Mutational analysis of a minibinder against Ignicoccus molybdopterin converting factor

The site on molybdopterin converting factor from Ignicoccus posed a mixed chemical problem. A binder had to cover exposed aromatic and aliphatic side chains on a β-sheet, accommodate the charged residues around them, and engage a C-terminal tail of proline, alanine and glycine whose only polar groups belong to the backbone.

Target sequence: MKVKVRFYAYLREKIKEKDEFECDCKTAKELFEELLRRYPELQREREEYKDSGLELGVLINGRDWRHLGEIEGDEVKVSVFPPAAGG

Starting minibinder, 90 residues: GVKVELSKSPGEPVLKLTDDEGREVVVSIVEYPLSRTIIVVFGNNADRITYKKKDRKSASVGRAKRRVTRKVAKISPALGKALKKFLAQQ

Co-folded model of the target and the binder:
């Protein structure tokens, strides 16, 4: 499966704006864990905001990864947003 | 002026606003059965508005929309104005 990932806001500078990679991921959870492995900056952001209740935004084909099971298709678009305060 | 780009394509932001100086606001909307999250990216910042659909017109959602709009307007008044117009429809 080909993954096209885009990072938003300050993550563009901490990591990069866009990347592509191949993944033998079958589920949204597996893809999320692969993102954390490939981009250790994401895990550091999660840990920095853990006690505040703020979470990374990770959309897989425009949908929240936490509400997805198996990923369909040979190509997937991922959008990654930093933990953010907000309403 | 503000350039307005709308998209219905899956995996892409629903709205991109660009002012005359090249500054951008990017909006993504995540729909759930009973709620909605609006993600707003502006410069190196991001903000979110999450609400139950039944509460869409509540005072608390209105306050959240104004809060995000004001943050954007501090960077670009034109982008803040355009974002306000878009959020009023959400």
């Amino acid at each position: 499966m080909k993954v096209k990932v885009r990072f938003y806001a300050y993550l563009r500078e901490k990591i990069k704006e866009k990347d592509e990679f191949e993944c033998d991921c079958k589920t949204a959870k597996e893809l999320f864990e692969e993102l954390l492995r490939r981009y250790p900056e994401l895990q550091r952001e999660r840990e920095e905001y853990k006690d505040s209740g703020l979470e990374l935004g990770v959309l897989i084909n425009g949908r929240d990864w936490r509400h997805l099971g198996e990923i369909e298709g040979d190509e997937v678009k991922v959008s990654v947003f930093p933990p953010a305060a907000g309403g | 002026g503000v350039k307005v780009e709308l998209s219905k394509s899956p995996g892409e932001p629903v709205l991109k606003l660009t002012d005359d100086e090249g500054r951008e606001v990017v909006v993504s909307i995540v729909e759930y059965p009973l709620s909605r999250t609006i993600i707003v990216v502006f410069g190196n910042n991001a903000d979110r508005i999450t609400y139950k659909k039944k509460d869409r017109k509540s005072a608390s959602v209105g306050r959240a929309k104004r809060r995000v709009t004001r943050k954007v307007a501090k960077i670009s008044p034109a982008l803040g104005k355009a974002l306000k117009k878009f959020l009023a429809q959400q």

Each candidate was made by mutating the incumbent, the best design up to that point, and was then compared with it. All structures and effects on binding were computed, and experiments would be required to confirm them.

The first candidate, I49S+T50L, altered strand 5 of the binder. I49 had grazed the target's terminal G87, and T50 had formed a backbone-to-backbone hydrogen bond with it. The pair was predicted to destabilize the complex severely, and no reliable binding mode emerged. Replacing adjacent β-branched residues may have weakened the strand that received the tail, although the mutations were not tested separately.

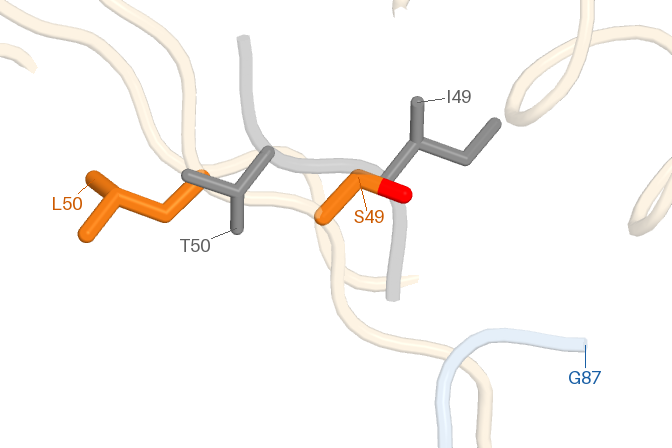
Binder mutations I49S+T50L near target G87, with old side chains in gray, new ones in orange and target residues in blue. Here and below, any dashes link polar atoms that lie close in one sampled model; the description keeps to bonds found in a majority of the models.

In V41R+A46G, the original valine on strand 4 had rested against target Y8, A9 and F81, and the alanine on strand 5 against target P82. This candidate was predicted to bind far worse and could not be placed with confidence. Arginine would bring bulk and charge into a nonpolar contact, while glycine would remove a packing methyl group and loosen the backbone; either could have been responsible.

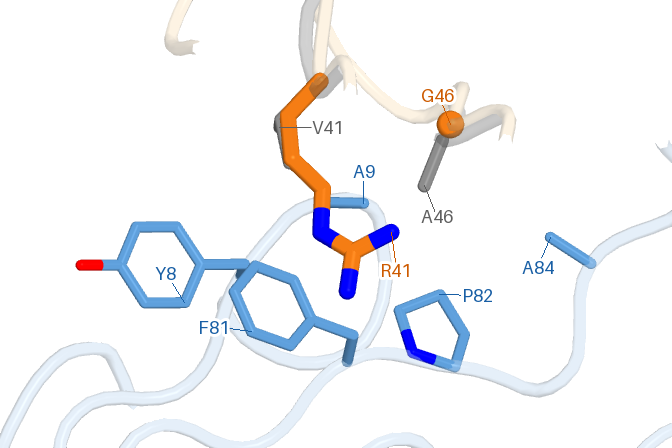
V41R+A46G laid onto the incumbent's pose, with target Y8, A9, F81, P82 and A84.

G11S+I39V changed a loop glycine that had lightly touched target N61, G62 and S79, and a strand 4 isoleucine that had lain against target F81. Predicted binding was much worse, and the binding geometry was uncertain. Restricted loop flexibility and poorer coverage of the phenyl ring were both plausible causes.

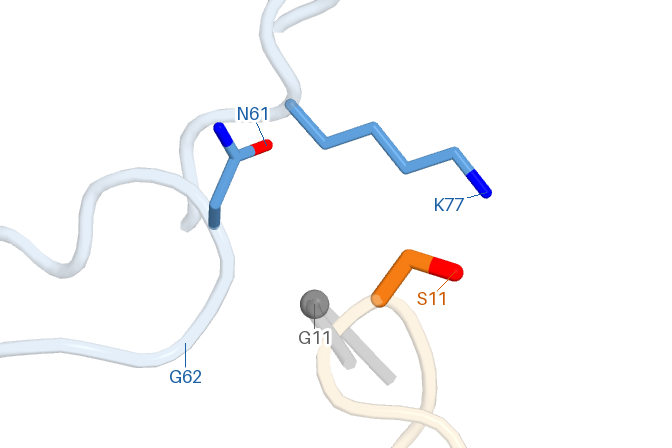
The G11S mutation of G11S+I39V, superimposed on the incumbent's pose beside target N61, G62 and K77.

R48E reversed a charge on strand 5. The arginine had hydrogen-bonded to the backbone of target E55 and P82, while its own backbone paired with that of target G87. The mutation was predicted to destabilize the complex greatly, leaving no dependable arrangement to inspect. A carboxylate cannot donate hydrogen bonds to backbone carbonyls, so the bridge between the target's loop and tail was probably lost.

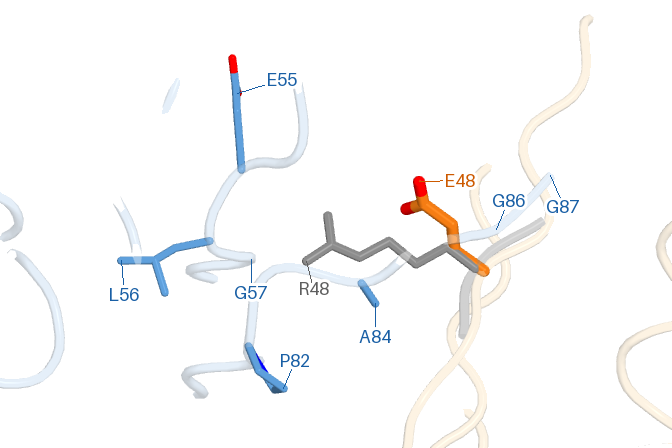
R48E laid onto the incumbent's pose, with target E55, L56, G57, P82, A84, G86 and G87.

R48V replaced the same bridging arginine with a small, strand-favoring residue. It was predicted to bind worse than the incumbent, by a smaller margin than R48E, and its placement was also uncertain. Together the substitutions suggested that arginine's reach and donor groups mattered, and that a negative charge carried an additional penalty.

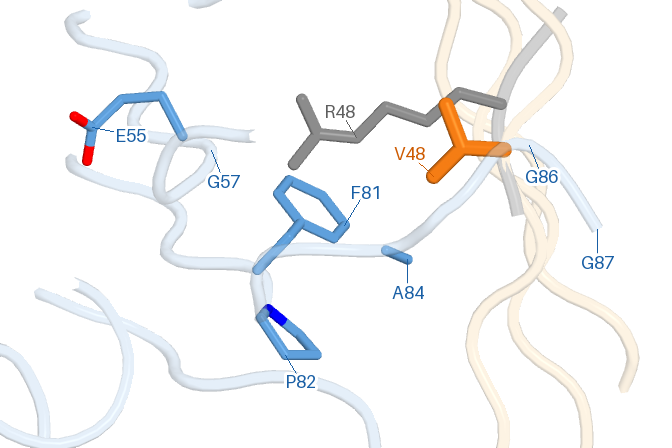
R48V among target E55, G57, F81, P82, A84, G86 and G87.

S9E+G62Q involved a binder loop and helix 1, at positions with no persistent target contact. The combination was predicted to stabilize the complex and became the incumbent. Neither new residue engaged the target steadily, so contacts did not explain the gain. Glutamine favors helices more than glycine does, and glutamate alters the overall charge, but neither mutation could be credited individually.

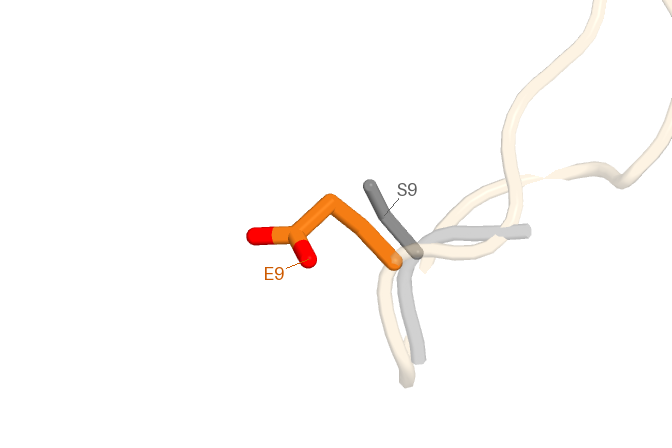
The S9E mutation of S9E+G62Q, with no target residue close enough to be drawn.

S28P+D47A replaced a strand 3 serine at the fringe of target L59 and F81, and a strand 5 aspartate that had brushed target G86. The candidate was predicted to bind much worse. Binder P28 lay against target F81, and A47 grazed target A84 and A85. Elsewhere, binder G11 gained a backbone hydrogen bond to target S79 and V30 reached target R63, but V41 left target Y8, and G43 and N44 lost backbone hydrogen bonds to target R12 and Y10, respectively. Proline may have distorted its strand and shifted the interface, although its effect was not isolated.

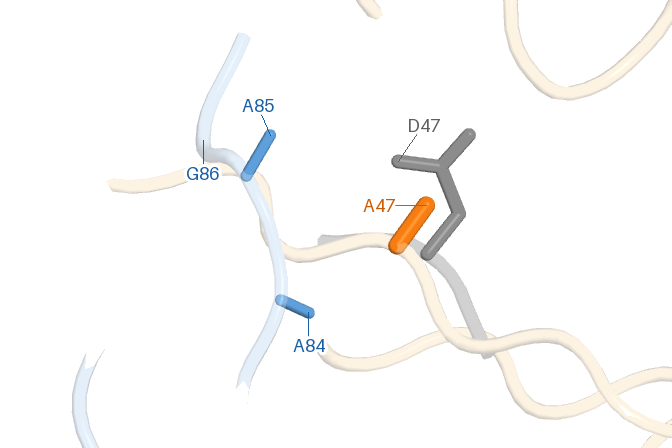
The D47A mutation of S28P+D47A beside target A84, A85 and G86.

I39K put lysine where isoleucine had covered target F81. A large destabilization was predicted, with no well-defined docking. The likely cost was burial of a charged amine against an aromatic surface, along with the loss of branched hydrophobic packing.

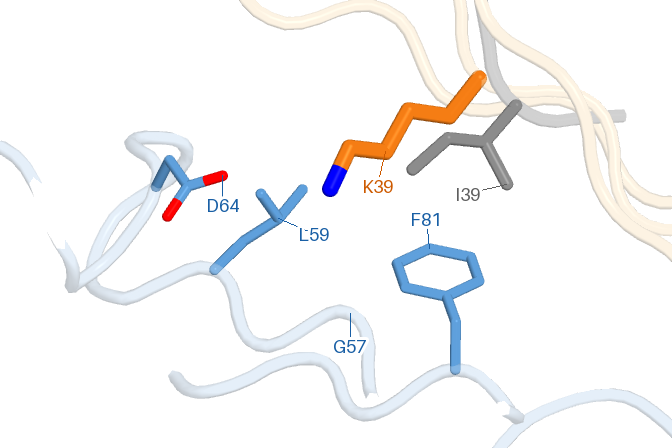
I39K with target G57, L59, D64 and F81.

P13A+Y32A trimmed two binder loop residues. P13 had made marginal contact with target Y8, whereas Y32 had hydrogen-bonded to target D64 and leaned on both D64 and H67. The pair was predicted to bind far worse, and its orientation on the target was unresolved. Removal of the phenol, loss of proline's rigidity, or both could have accounted for this.

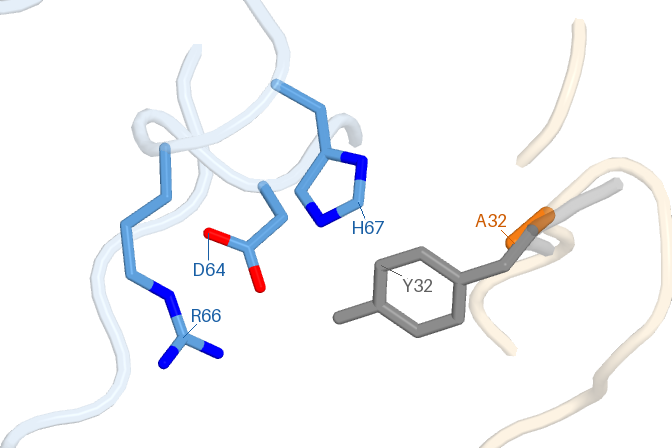
The Y32A mutation of P13A+Y32A, laid onto the incumbent's pose near target D64, R66 and H67.

V30I added one carbon to the strand 3 residue that had met target L59. Even this conservative change was predicted to destabilize the complex strongly, and no trustworthy binding mode remained. Because both side chains are nonpolar and β-branched, a shortage of space was the simplest inference.

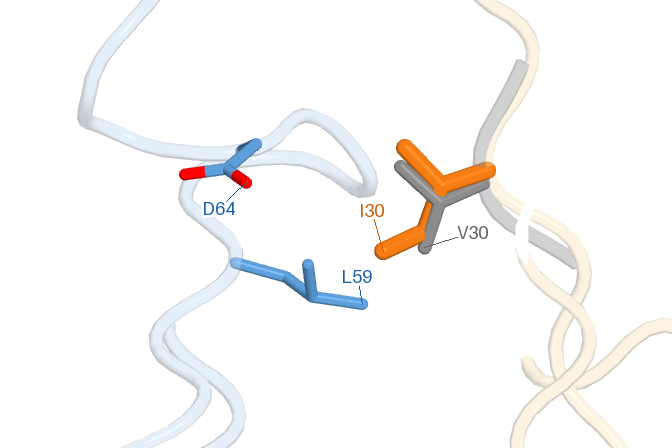
V30I next to target L59 and D64.

G11S was next examined alone, in an incumbent whose glycine skimmed target N61, G62, K77 and S79. It was predicted to bind worse. The serine settled against target N61 and K77, but binder N44 lost its hydrogen bonds to target R12 and the backbone of Y10. Added bulk at one edge may have tilted the binder away from another. The larger penalty for G11S+I39V hinted that shortening I39 had also been costly, though that pair was made in an earlier incumbent.

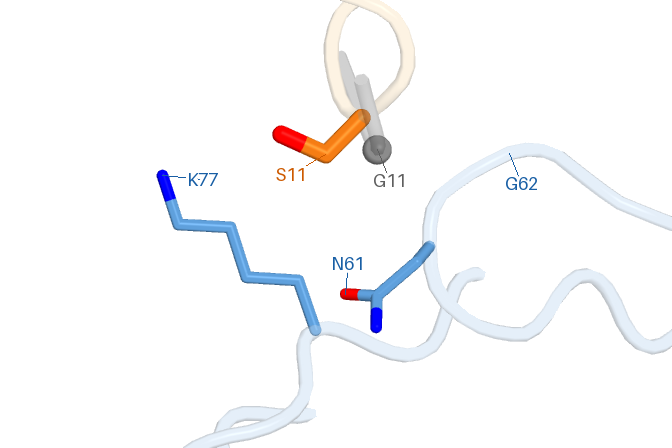
G11S beside target N61, G62 and K77.

E12K changed the loop glutamate that had formed a salt bridge with target K77. The complex was predicted to be far less stable, and the binder could not be positioned reliably. The mutation presumably exchanged an attractive ion pair for repulsion between lysines.

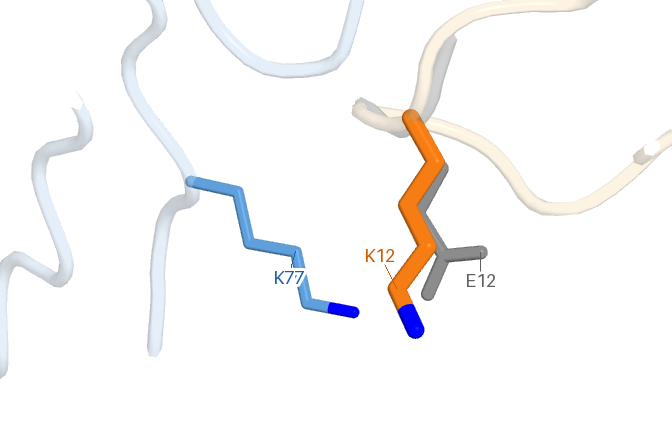
E12K and target K77.

D47W installed an indole on strand 5, where aspartate had only brushed target G86. This candidate was predicted to bind far better and became the incumbent, retaining S9E+G62Q. The tryptophan made only glancing contact with target A85, so direct contacts did not account for the size of the gain. Tryptophan suits β-strands better than aspartate or alanine and may have steadied the strand beside the tail. The result also argued that loss of the carboxylate alone had not caused the S28P+D47A penalty.

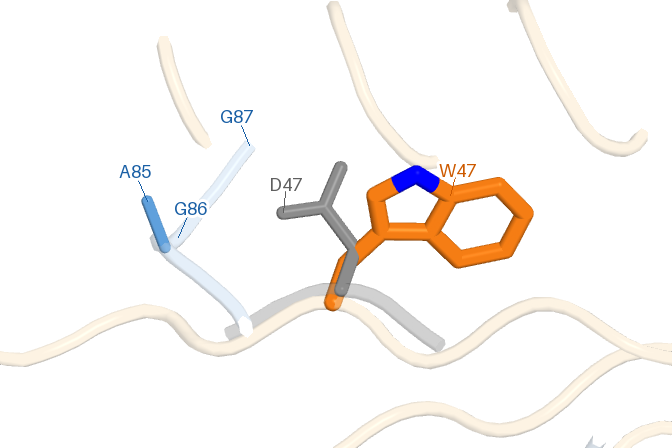
D47W alongside target A85, G86 and G87.

V26E introduced an acid on strand 3, in place of a valine at the edge of target Y8. It was predicted to stabilize the complex and was carried forward in the new incumbent. E26 formed a salt bridge with target R6, and binder P13 now rested against target Y8. A marginal nonpolar contact had apparently been traded for a useful charge pair, perhaps also seating the nearby loop more closely.

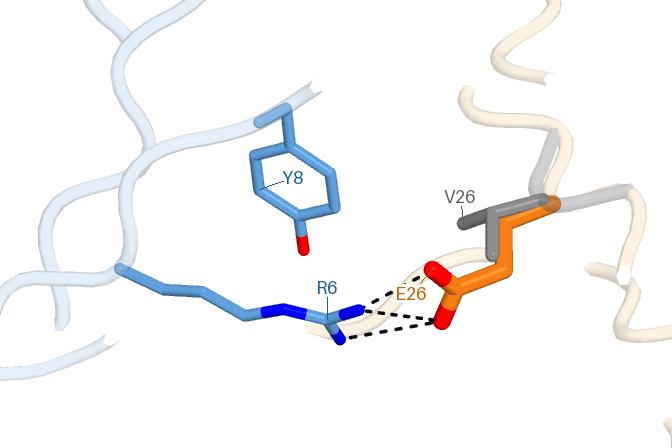
V26E with target R6 and Y8.

P13Y replaced the proline that now lay against target Y8. Binding was predicted to be much worse, and no credible bound arrangement was obtained. Tyrosine may have been too large for the space, and it would also have released the backbone constraint that proline imposed on the loop.

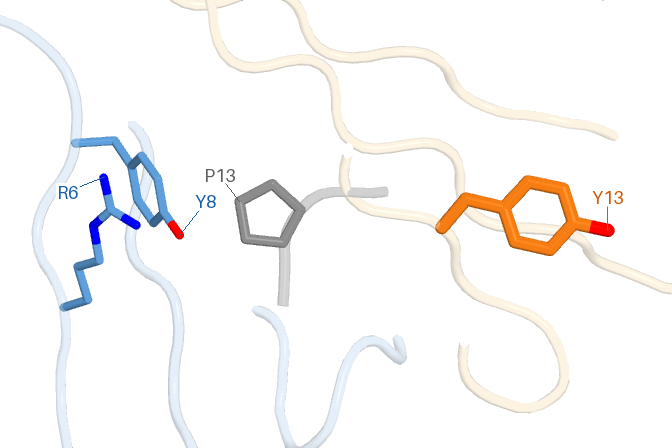
P13Y superimposed on the incumbent's pose, with target R6 and Y8.

Y32D exchanged the tyrosine that had engaged target D64 and H67 for a short acid. It was predicted to destabilize the complex substantially. D32 hydrogen-bonded to target H67, but the ring's packing and the bond to target D64 were gone. Binder P13 also lost its packing against target Y8, as did V41 against target A9. Repulsion from target D64 probably compounded the loss of the aromatic surface.

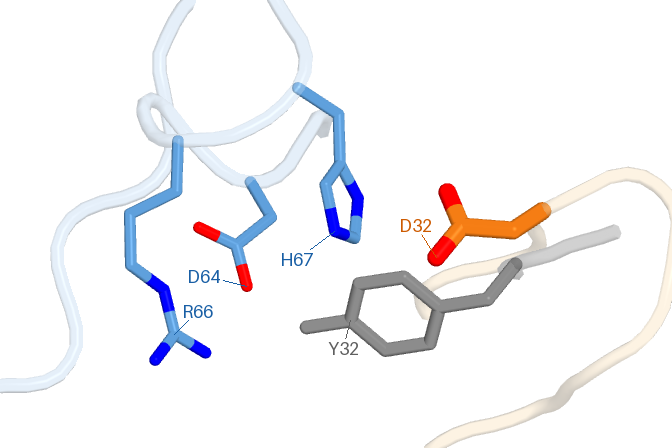
Y32D near target D64, R66 and H67.

V30A shortened the valine facing target L59. The candidate was predicted to bind far worse, although alanine still touched that leucine, so a change of partners did not explain the result. Taken with V30I, it suggested a closely sized space that alanine underfilled and isoleucine overfilled.

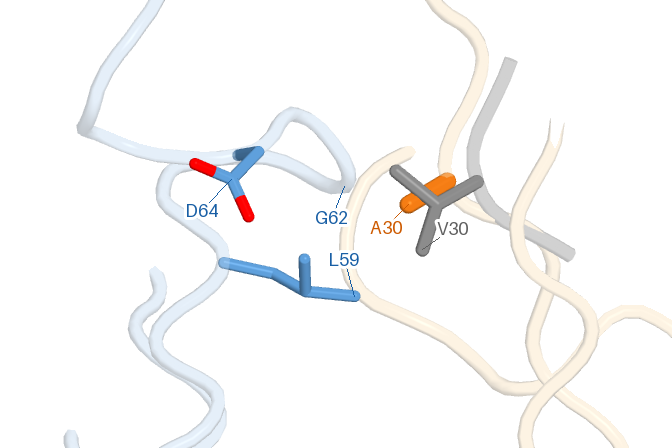
V30A with target L59, G62 and D64.

R67S removed a helix 1 arginine that, in the incumbent, lay against target G87 and hydrogen-bonded to its backbone. Predicted binding was essentially unchanged, and the incumbent was retained. Serine made no lasting target contact. The arginine therefore seemed to contribute little, possibly because binder R48 already held the end of the tail.

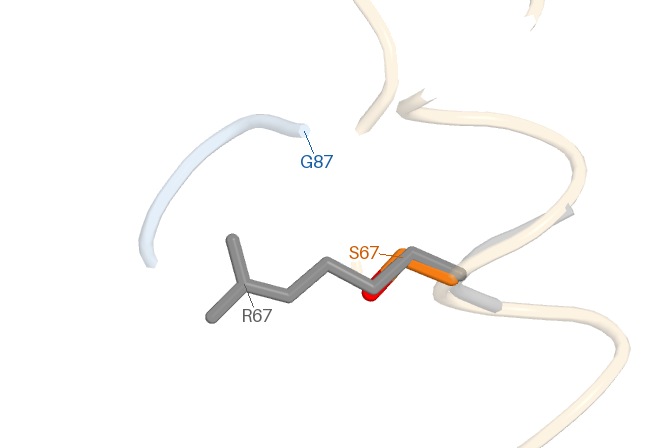
R67S and target G87.

P13V placed a compact hydrophobic residue where proline had contacted target Y8. A severe destabilization was predicted, and the binding mode was ill defined. Since valine, close to proline in size, shared the outcome of tyrosine, the ring's shape and backbone restraint offered a better explanation than bulk alone. P13A+Y32A was consistent with this reading.

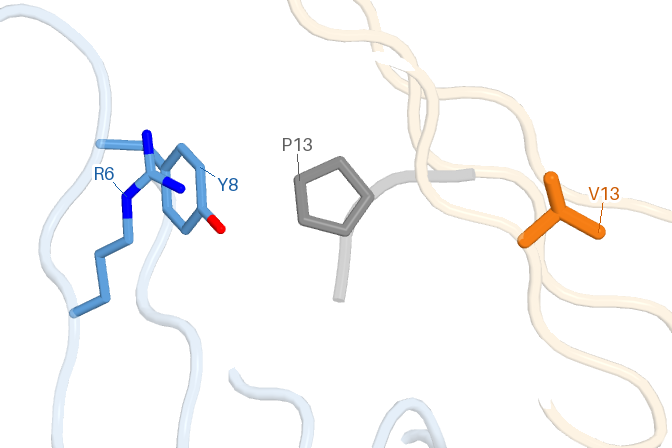
P13V laid onto the incumbent's pose, with target R6 and Y8.

The best design overall carried S9E+V26E+D47W+G62Q. It was predicted to bind far better than the starting minibinder, and its interface was modelled with confidence.

Final sequence: GVKVELSKEPGEPVLKLTDDEGREVEVSIVEYPLSRTIIVVFGNNAWRITYKKKDRKSASVQRAKRRVTRKVAKISPALGKALKKFLAQQ

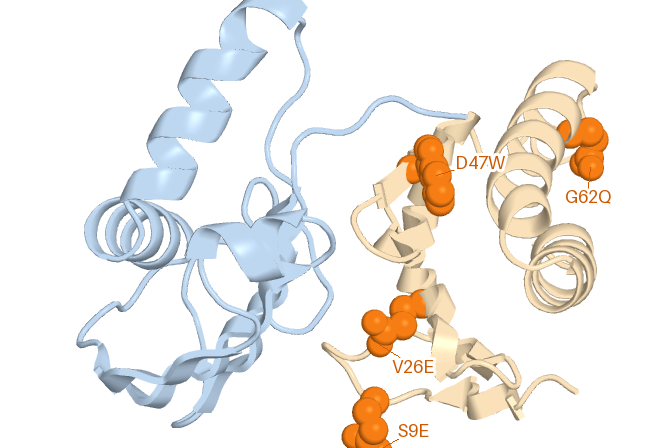
The final complex, with the target in pale blue, the binder in pale orange and the side chains that differ from the start as orange spheres.

For this target, the predictions favored a closely fitted nonpolar center: binder V30 against target L59, I39 against target F81, V41 against target Y8, A9 and F81, and P13 against target Y8. Valine at binder position 30 and proline at 13 outperformed every alternative tried. Support for V41, and for A46 against target P82, came only from contacts and a paired mutation.

Around that center, the predictions favored binder acids at positions 12 and 26, opposite target K77 and R6, and tyrosine at 32 against target D64 and H67. Arginine at binder position 48 supplied long-reaching donors for the backbone of target E55 and P82. Binder G43 and N44 were never mutated, but loss of their hydrogen bonds to target R12 and Y10 accompanied poorer predicted binding. Tryptophan at binder position 47 and the S9E+G62Q pair were favored despite little or no direct contact, whereas binder R67 appeared dispensable. The predictions argued against charge in the nonpolar center, like charges facing target K77 or D64, a side chain at binder G11, and changes likely to disturb the strands presented to the target's sheet and tail.